# Reshaping a minibinder against a Fusobacterium ToxN/AbiQ toxin

The starting design is an 85-residue minibinder that rests its second helix against a ToxN/AbiQ family toxin from a Fusobacterium type III toxin-antitoxin system. All structures and binding effects here are computed rather than measured.

Target sequence: MERLRFYEVDLDYMEYIQKVEKKIMDSINSKSNRKFIGIVLKIDNLDYIIPLTSPKEKHKKMKNNIDFLKIDNGLLGAINFNNMFPVPKELHFEKDINLEMDIKYKNLLINQISWCNVSSNKEKIYRTAERLYKEITSKREKSHFWSRCCDFILLEKIAKEYKKTN

Starting binder: GIKEMQKLQEKAAGKLPPSAGPVASFYFMQYEDKYNAVQRNPGDKKKELELKQAAELAIKEARIVAAGQPEDAQQAVQALITALQ

Folding the sequences together gives this model.
Amino acid sequence: MERLRFYEVDLDYMEYIQKVEKKIMDSINSKSNRKFIGIVLKIDNLDYIIPLTSPKEKHKKMKNNIDFLKIDNGLLGAINFNNMFPVPKELHFEKDINLEMDIKYKNLLINQISWCNVSSNKEKIYRTAERLYKEITSKREKSHFWSRCCDFILLEKIAKEYKKTN
Amino acid sequence: GIKEMQKLQEKAAGKLPPSAGPVASFYFMQYEDKYNAVQRNPGDKKKELELKQAAELAIKEARIVAAGQPEDAQQAVQALITALQ
């Protein structure tokens, strides 16, 4: 299992994929440099990445589930696997945390990525992504998680159809 | 090599409190990236310099987080620092 890293995604691609999947909508409009963790799955030259949320009081009370994992019991936010989505390899870019100017935000990112890369946590992150992918792609509408999860098969289809120059 | 340093980092991080261990681990992970870049690109002087700079930063930050910690934590961090030098 490779080290988890923060990524940014090509903005034109984000706009394109959001037209199909509104659950990703918040990633751009008010947070143009929102952070994603990955790569958690590799499917047909597509790389899956996941949005991280900043810590909120509600995270402390939420329970982990197949589509949701608290970071440090919610003290460092959460991983919303239901919002993971495929990105062509050339359209994601590693974020350099050292370039972050806001010291408090930089420290949050350091703590988040370090927690994610503790061996047991990293294993759980990879395993959770794989389990949710299998649940959604095999059961689809029959899954309890279907209504709040991205349609991975549909997103992979439109990702393969994406043409950056056209 | 790098596997020995990984063991030293894991031991040092395990001796540090939650406010300090993640910081040391982060800068070590950056060192690892530069170490692997040098291994993949033998003789590249630019990458060798970047590795040296990453080691110096990892040492600096490790010293900062070890300051005032119990003796066993300081010893574990010093072992890592020695390996990075």
């Amino acid at each position: 299992m490779e080290r988890l890293r923060f990524y940014e995604v090509d903005l034109d691609y984000m706009e394109y994929i959001q037209k199909v999947e509104k659950k990703i909508m918040d990633s751009i409009n008010s947070k143009s440099n929102r952070k994603f963790i990955g790569i958690v799955l590799k499917i047909d030259n597509l790389d899956y990445i996941i949005p991280l949320t900043s810590p909120k009081e509600k995270h402390k009370k939420m329970k982990n589930n197949i589509d949701f994992l608290k970071i440090d019991n919610g003290l460092l936010g959460a991983i919303n696997f239901n919002n993971m989505f495929p990105v062509p390899k050339e359209l994601h870019f590693e974020k350099d945390i050292n370039l972050e100017m806001d010291i408090k935000y930089k420290n949050l990112l350091i703590n988040q990525i370090s927690w994610c890369n503790v061996s047991s946590n990293k294993e759980k992150i990879y395993r959770t992504a794989e389990r949710l992918y299998k649940e959604i792609t095999s059961k689809r509408e029959k899954s309890h998680f279907w209504s709040r999860c991205c349609d991975f098969i549909l997103l992979e289809k439109i990702a393969k159809e994406y043409k950056k120059t056209n | 090599g790098i596997k020995e340093m990984q063991k030293l980092q894991e031991k040092a991080a395990g001796k540090l409190p939650p406010s300090a261990g993640p910081v040391a681990s982060f800068y070590f992970m950056q060192y690892e990236d530069k170490y692997n870049a040098v291994q993949r690109n033998p003789g590249d002087k630019k990458k060798e310099l970047e590795l040296k700079q990453a080691a110096e930063l990892a040492i600096k930050e490790a010293r900062i987080v070890a300051a005032g910690q119990p003796e066993d934590a300081q010893q574990a961090v010093q072992a890592l620092i020695t390996a990075l030098q």

Along that helix, binder Pro22 lies against target Asn111 and makes a backbone hydrogen bond to Ser114. Binder Phe26 nestles among target Ile97, Ile110 and Ile113, while binder Met29 touches target Arg3, Ser114 and Asn117. Binder Gln30 hydrogen-bonds to target Asn98. Binder Asp33 forms salt bridges with target Arg3 and Arg5, close to the like-charged Glu94.

Each candidate makes replacements in the parent sequence, meaning the best binder so far, and is compared with it.

## Phenylalanine 26 to tyrosine, tyrosine 27 to aspartate

Per the predictions, changing phenylalanine 26 to tyrosine and tyrosine 27 to aspartate appears to compromise binding severely. No reliable pose emerges. A hydroxyl among the target's isoleucines or a charge near its Ile110 could be costly, but the effects cannot be separated. The parent sequence stays.

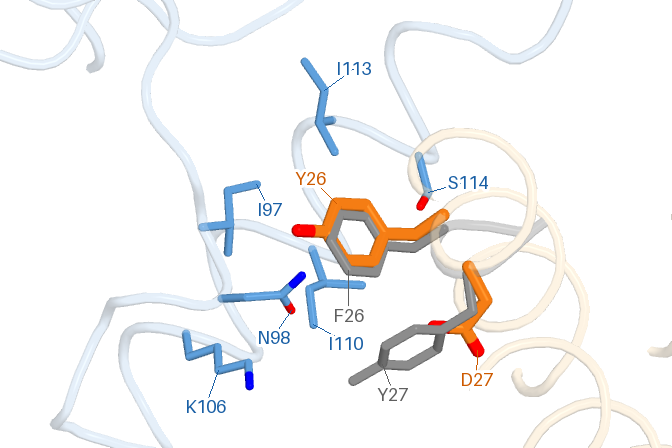
Phenylalanine 26 to tyrosine and tyrosine 27 to aspartate near target Ile97, Lys106, Ile110 and Ile113, with old side chains gray, new ones orange and target residues blue. Here and below, any dashes link polar atoms that lie close in one sampled model; only those that persist from model to model count as bonds in the text.

## Proline 22 to glycine

As for proline 22 to glycine, the binder ends up with better predicted binding. The backbone hydrogen bond to target Ser114 survives, while packing against Asn111 disappears. These contacts do not explain the gain, though relief from proline's rigid ring might. Gly22 is carried forward.

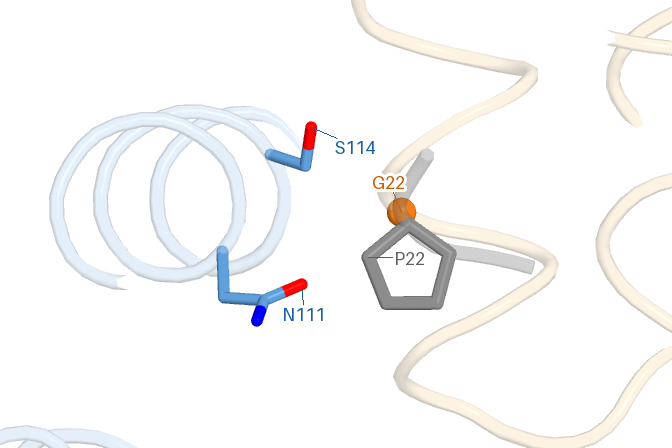
Proline 22 to glycine beside target Asn111 and Ser114.

## Aspartate 33 to glutamate

Once aspartate 33 is changed to glutamate, the binder is expected to grip far more loosely than the parent sequence. Aspartate pairs with target Arg3 and Arg5, whereas this candidate cannot be placed with confidence. Since the charge is unchanged, side-chain length probably matters. Asp33 stays.

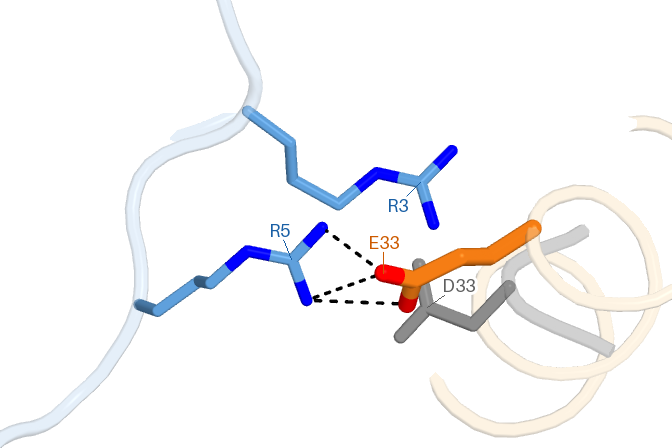
Aspartate 33 to glutamate beside target Arg3 and Arg5.

## Phenylalanine 26 to valine, methionine 29 to glutamine

In the model, changing phenylalanine 26 to valine and methionine 29 to glutamine appears to weaken binding. Valine touches target Ile110, Ile113 and Ser114 but misses Ile97. Glutamine still touches target Arg3 but loses the backbone hydrogen bond and the Asn117 contact. New packing between binder Val23 and target Ile110 apparently does not compensate, and both replacements are dropped.

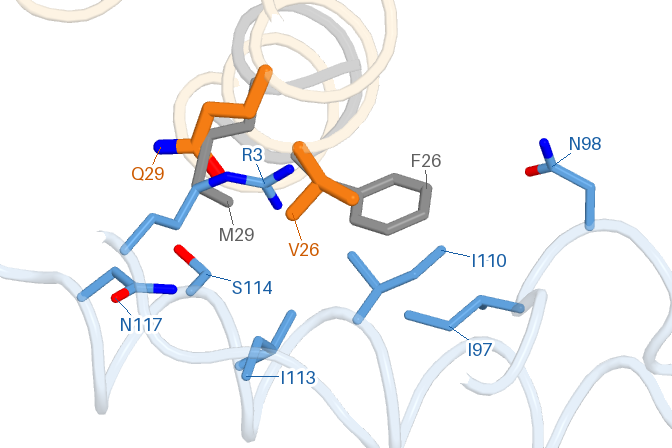
Phenylalanine 26 to valine and methionine 29 to glutamine near target Arg3, Ile97, Ile110 and Asn117.

## Valine 23 to tyrosine

With valine 23 to tyrosine, predicted binding ends up worse. Valine only grazes target Ile110, while tyrosine packs against Ile110 and Asn107 and hydrogen-bonds to the latter. The added contacts leave the decline unexplained. Val23 stays.

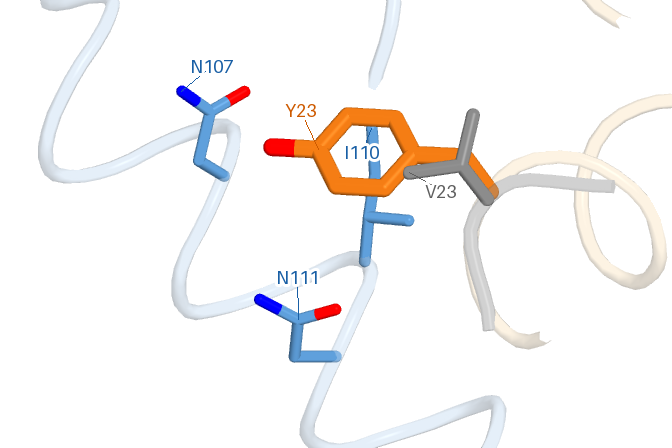
Valine 23 to tyrosine near target Asn107, Ile110 and Asn111.

## Glutamine 30 to arginine

Once glutamine 30 is changed to arginine, the predicted grip is about as tight as before. Arginine trades the hydrogen bond to target Asn98 for packing there and a salt bridge with Asp96. Binder Tyr27 now touches and hydrogen-bonds to target Asn98, but binder Glu32 loses a salt bridge with target Arg3. Gains and losses plausibly cancel, and Gln30 stays.

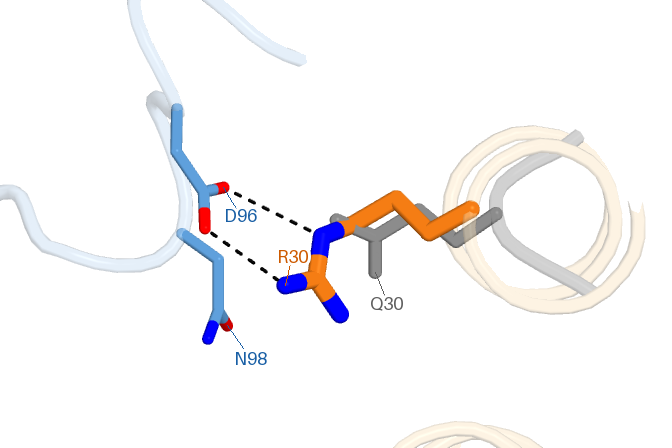
Glutamine 30 to arginine beside target Asp96 and Asn98.

## Valine 23 to leucine

By the calculations, valine 23 to leucine appears to compromise binding. Leucine rests more fully on target Ile110, so again extra contact brings no benefit. Larger side chains here may disturb how the helix sits. The parent sequence is unchanged.

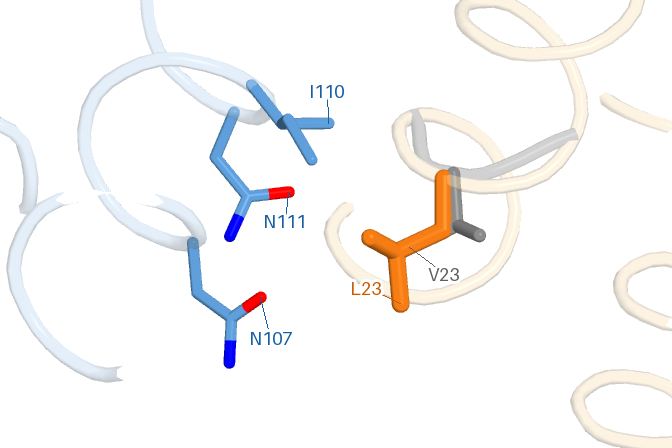
Valine 23 to leucine near target Asn107, Ile110 and Asn111.

## Methionine 29 to tryptophan

As for methionine 29 to tryptophan, the modelled binder ends up binding better. In the parent sequence, methionine touches target Arg3 and Asn117 and makes a backbone hydrogen bond to Arg3. Tryptophan keeps all this and also reaches Ser114, suggesting that its broad ring covers the patch more fully. Trp29 is carried forward.

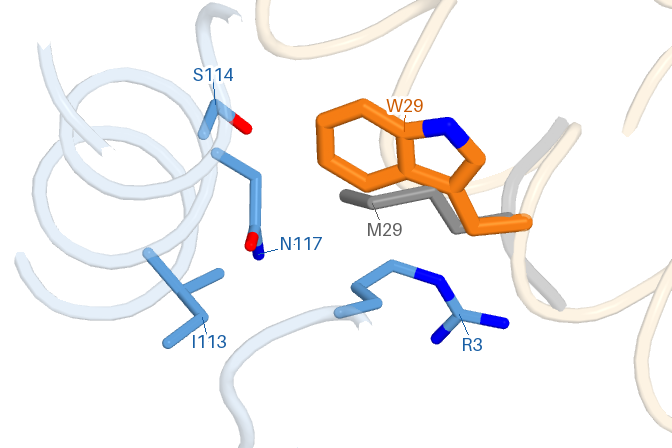
Methionine 29 to tryptophan near target Arg3, Ser114 and Asn117.

## Phenylalanine 26 to arginine, tryptophan 29 to tyrosine

After changing phenylalanine 26 to arginine and tryptophan 29 to tyrosine, the binder is predicted to hold far more loosely. Its placement is too uncertain to assign contacts. Charge among the target's isoleucines and a smaller ring near its Arg3 may both contribute. Neither is kept.

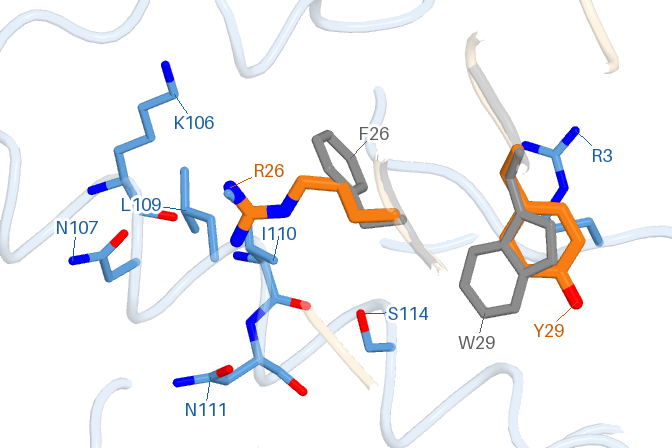
Phenylalanine 26 to arginine and tryptophan 29 to tyrosine, overlaid on the earlier design's pose, near target Arg3, Ile110 and Ser114.

## Serine 19 to leucine, tryptophan 29 to glutamine

Per the model, changing serine 19 to leucine and tryptophan 29 to glutamine appears to weaken binding greatly. Leucine leans on target Asn111, which serine only brushes. Glutamine retains packing against target Arg3 but loses the backbone hydrogen bond and contact with Ser114 and Asn117. Those losses may dominate, though the pair does not isolate them. Both are discarded.

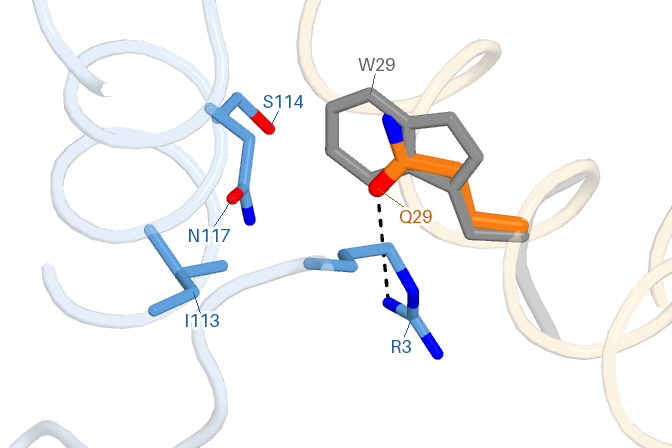
Tryptophan 29 to glutamine near target Arg3, Ser114 and Asn117.

## Glutamine 30 to threonine, aspartate 33 to tryptophan

With glutamine 30 to threonine and aspartate 33 to tryptophan, computed binding ends up far worse. There is no dependable pose to inspect. Threonine may be too short to reach target Asn98, and tryptophan cannot form salt bridges with Arg3 and Arg5. The parent sequence stands.

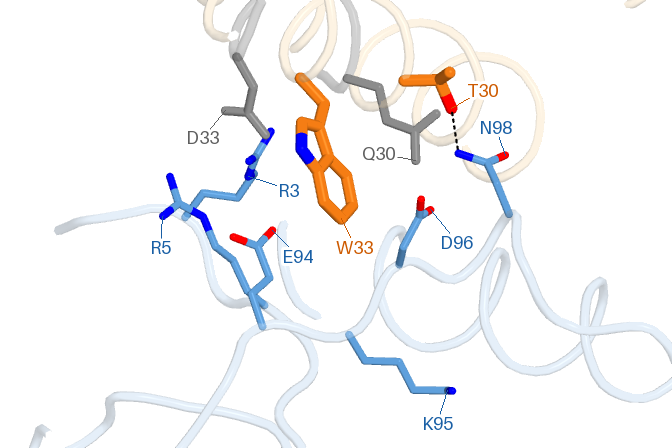
Glutamine 30 to threonine and aspartate 33 to tryptophan near target Arg3, Arg5, Glu94 and Asn98.

## Phenylalanine 26 to glutamine

Once phenylalanine 26 is changed to glutamine, the expected grip is far looser. Among the target's isoleucines, the polar side chain touches only Ile113. The effects spread along the helix: binder Trp29 loses its backbone hydrogen bond to target Arg3 and its Ser114 contact, and binder Gln30 loses its bond to target Asn98. Binder Val23 gains packing against target Ile110, apparently to little effect. Phe26 stays.

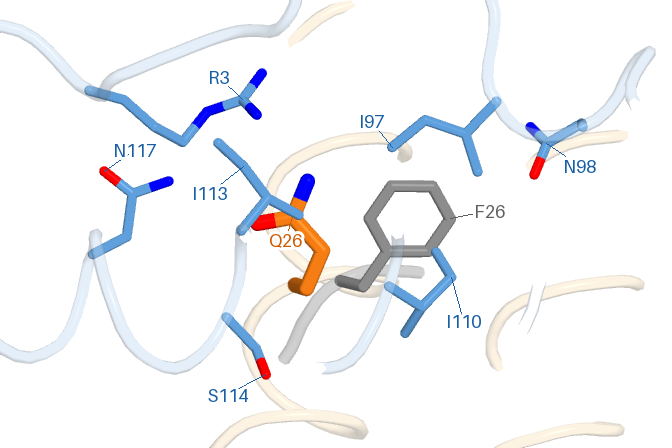
Phenylalanine 26 to glutamine near target Ile97, Ile110 and Ile113.

## Phenylalanine 26 to alanine

In the predictions, phenylalanine 26 to alanine appears to compromise binding severely. Alanine reaches only target Ile110. Binder Val23, Tyr27 and Gln30 settle against target Ile110, Lys106 and Ile97 respectively, yet the same hydrogen bonds to Arg3 and Asn98 vanish. The phenyl ring probably both fills the hydrophobic patch and positions its neighbors, and it is retained.

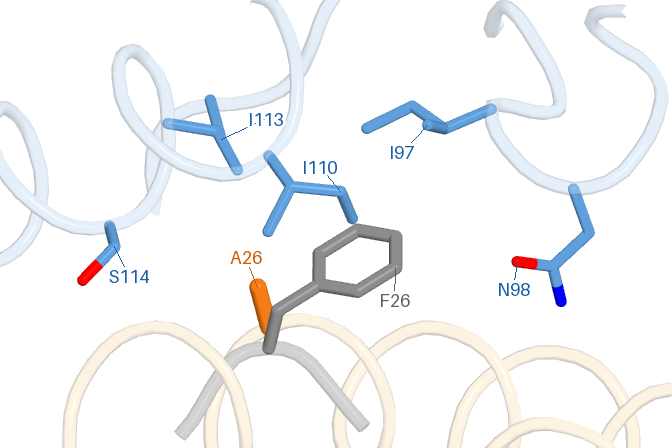
Phenylalanine 26 to alanine near target Ile97, Ile110 and Ile113.

## Tryptophan 29 to threonine

As for tryptophan 29 to threonine, predicted binding ends up far worse. Only packing against target Arg3 remains at this position, and binder Gln30 loses its hydrogen bond to target Asn98. Threonine seems too small to span the patch. Trp29 stays.

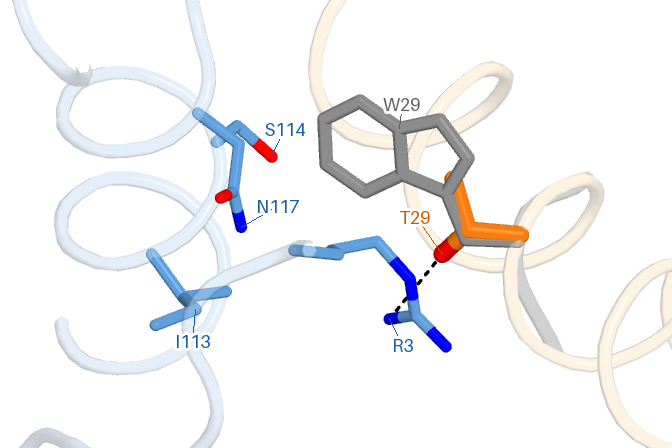
Tryptophan 29 to threonine near target Arg3, Ser114 and Asn117.

## Glycine 22 to glutamine, glutamine 30 to asparagine

After changing glycine 22 to glutamine and glutamine 30 to asparagine, the binder is expected to grip much more loosely. Binder Gln22 keeps the backbone hydrogen bond to target Ser114 and adds packing there. The shorter binder Asn30 scarcely reaches target Asn98 and loses that hydrogen bond, a plausible but unisolated cause. Neither replacement is kept.

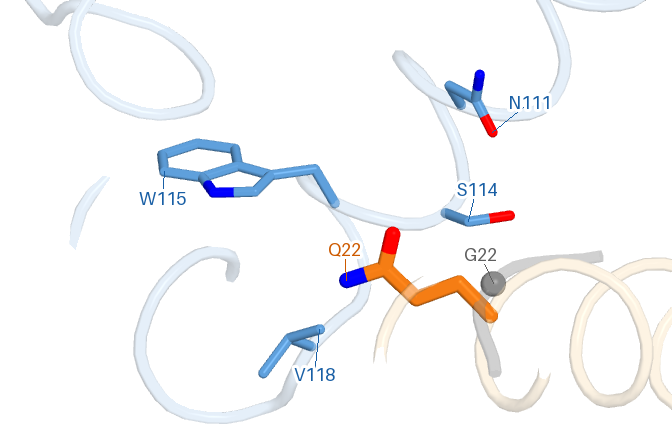
Glycine 22 to glutamine near target Asn111, Ser114, Trp115 and Val118.

## Tryptophan 29 to tyrosine

Per the calculations, tryptophan 29 to tyrosine appears to weaken binding. Tyrosine preserves the packing and backbone hydrogen bond with target Arg3 but misses Ser114 and Asn117. This partial fit may explain why it costs less than threonine. The parent sequence keeps tryptophan.

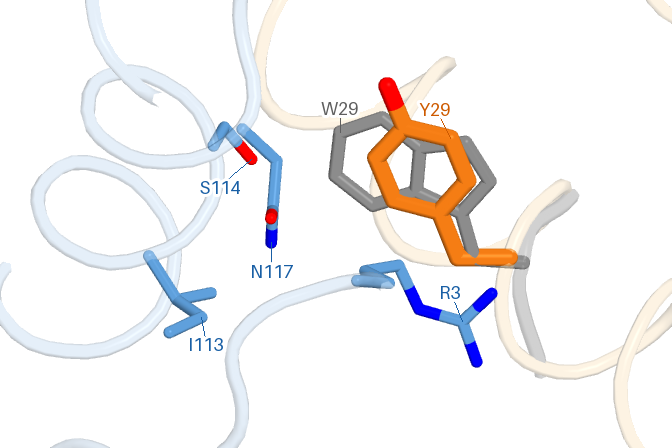
Tryptophan 29 to tyrosine near target Arg3, Ser114 and Asn117.

## Glutamine 9 to arginine, glycine 22 to arginine

With glutamine 9 to arginine and glycine 22 to arginine, predicted binding ends up far better. Binder Arg22 keeps the backbone hydrogen bond to target Ser114 and adds a salt bridge with Asp72, a hydrogen bond to Asn111, and packing against Asn111 and Ser114. Position 9, on the binder's first helix, makes no lasting target contact before or after. Arg22 is thus the likelier contributor, although neither replacement is tested alone. Both are carried forward.

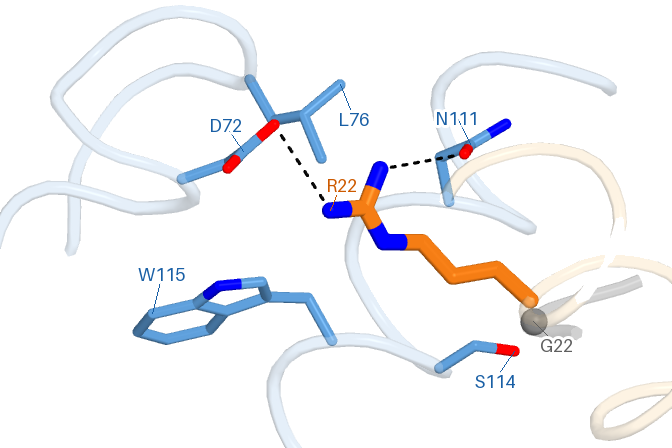
Glycine 22 to arginine near target Asp72, Asn111 and Ser114.

## Serine 19 to aspartate, aspartate 33 to glutamate

Once serine 19 is changed to aspartate and aspartate 33 to glutamate, the modelled grip is looser. In this parent sequence, binder Ser19 hydrogen-bonds to target Asn111, which aspartate merely grazes. Binder Glu33 keeps the salt bridge with target Arg5 but loses the one with Arg3. Either loss could matter, and both replacements are dropped.

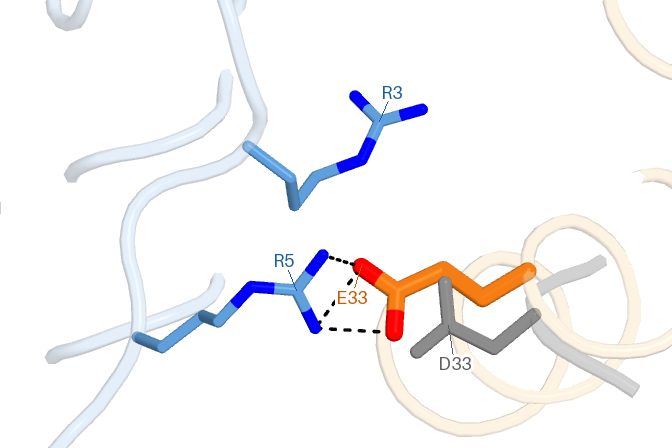
Aspartate 33 to glutamate beside target Arg3 and Arg5.

## The final design

The best design overall is: GIKEMQKLREKAAGKLPPSAGRVASFYFWQYEDKYNAVQRNPGDKKKELELKQAAELAIKEARIVAAGQPEDAQQAVQALITALQ

It carries glutamine 9 to arginine, proline 22 to arginine by way of glycine, and methionine 29 to tryptophan. It is predicted to bind far better than the starting design, with a confidently modelled interface.

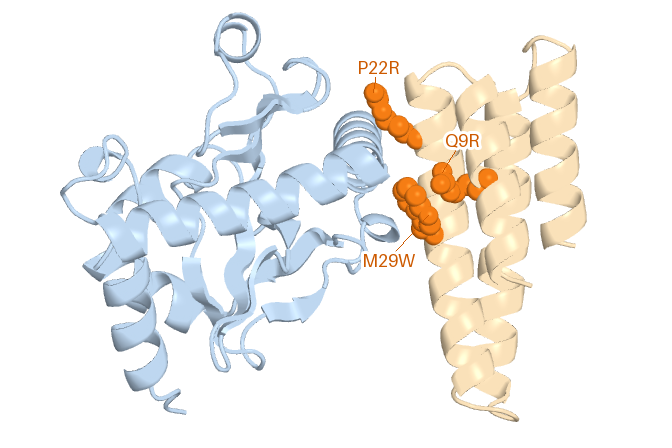
The whole final complex, with the target pale blue, the binder pale orange and side chains that differ from the start as orange spheres.

## What this target wants from a binder

The predictions favor a helix with an aromatic center and charged flanks. Binder position 26 is best served by phenylalanine against target Ile97, Ile110 and Ile113, and binder position 29 by tryptophan spanning target Arg3, Ser114 and Asn117. On one flank, a short acidic binder Asp33 pairs with target Arg3 and Arg5, while binder Glu32 also engages that Arg3. On the other, a long basic binder Arg22 reaches target Asp72, though its benefit is seen only alongside binder Arg9.

In supporting roles, binder Ser19 and Gln30 hydrogen-bond to target Asn111 and Asn98 respectively, and binder Tyr27 rests on target Ile110. Arginine is tolerated at binder position 30.

The predictions disfavor small or polar side chains at binder position 26, smaller ones than tryptophan at 29, a longer acid at 33, and extra bulk at 23, even when that bulk adds contacts.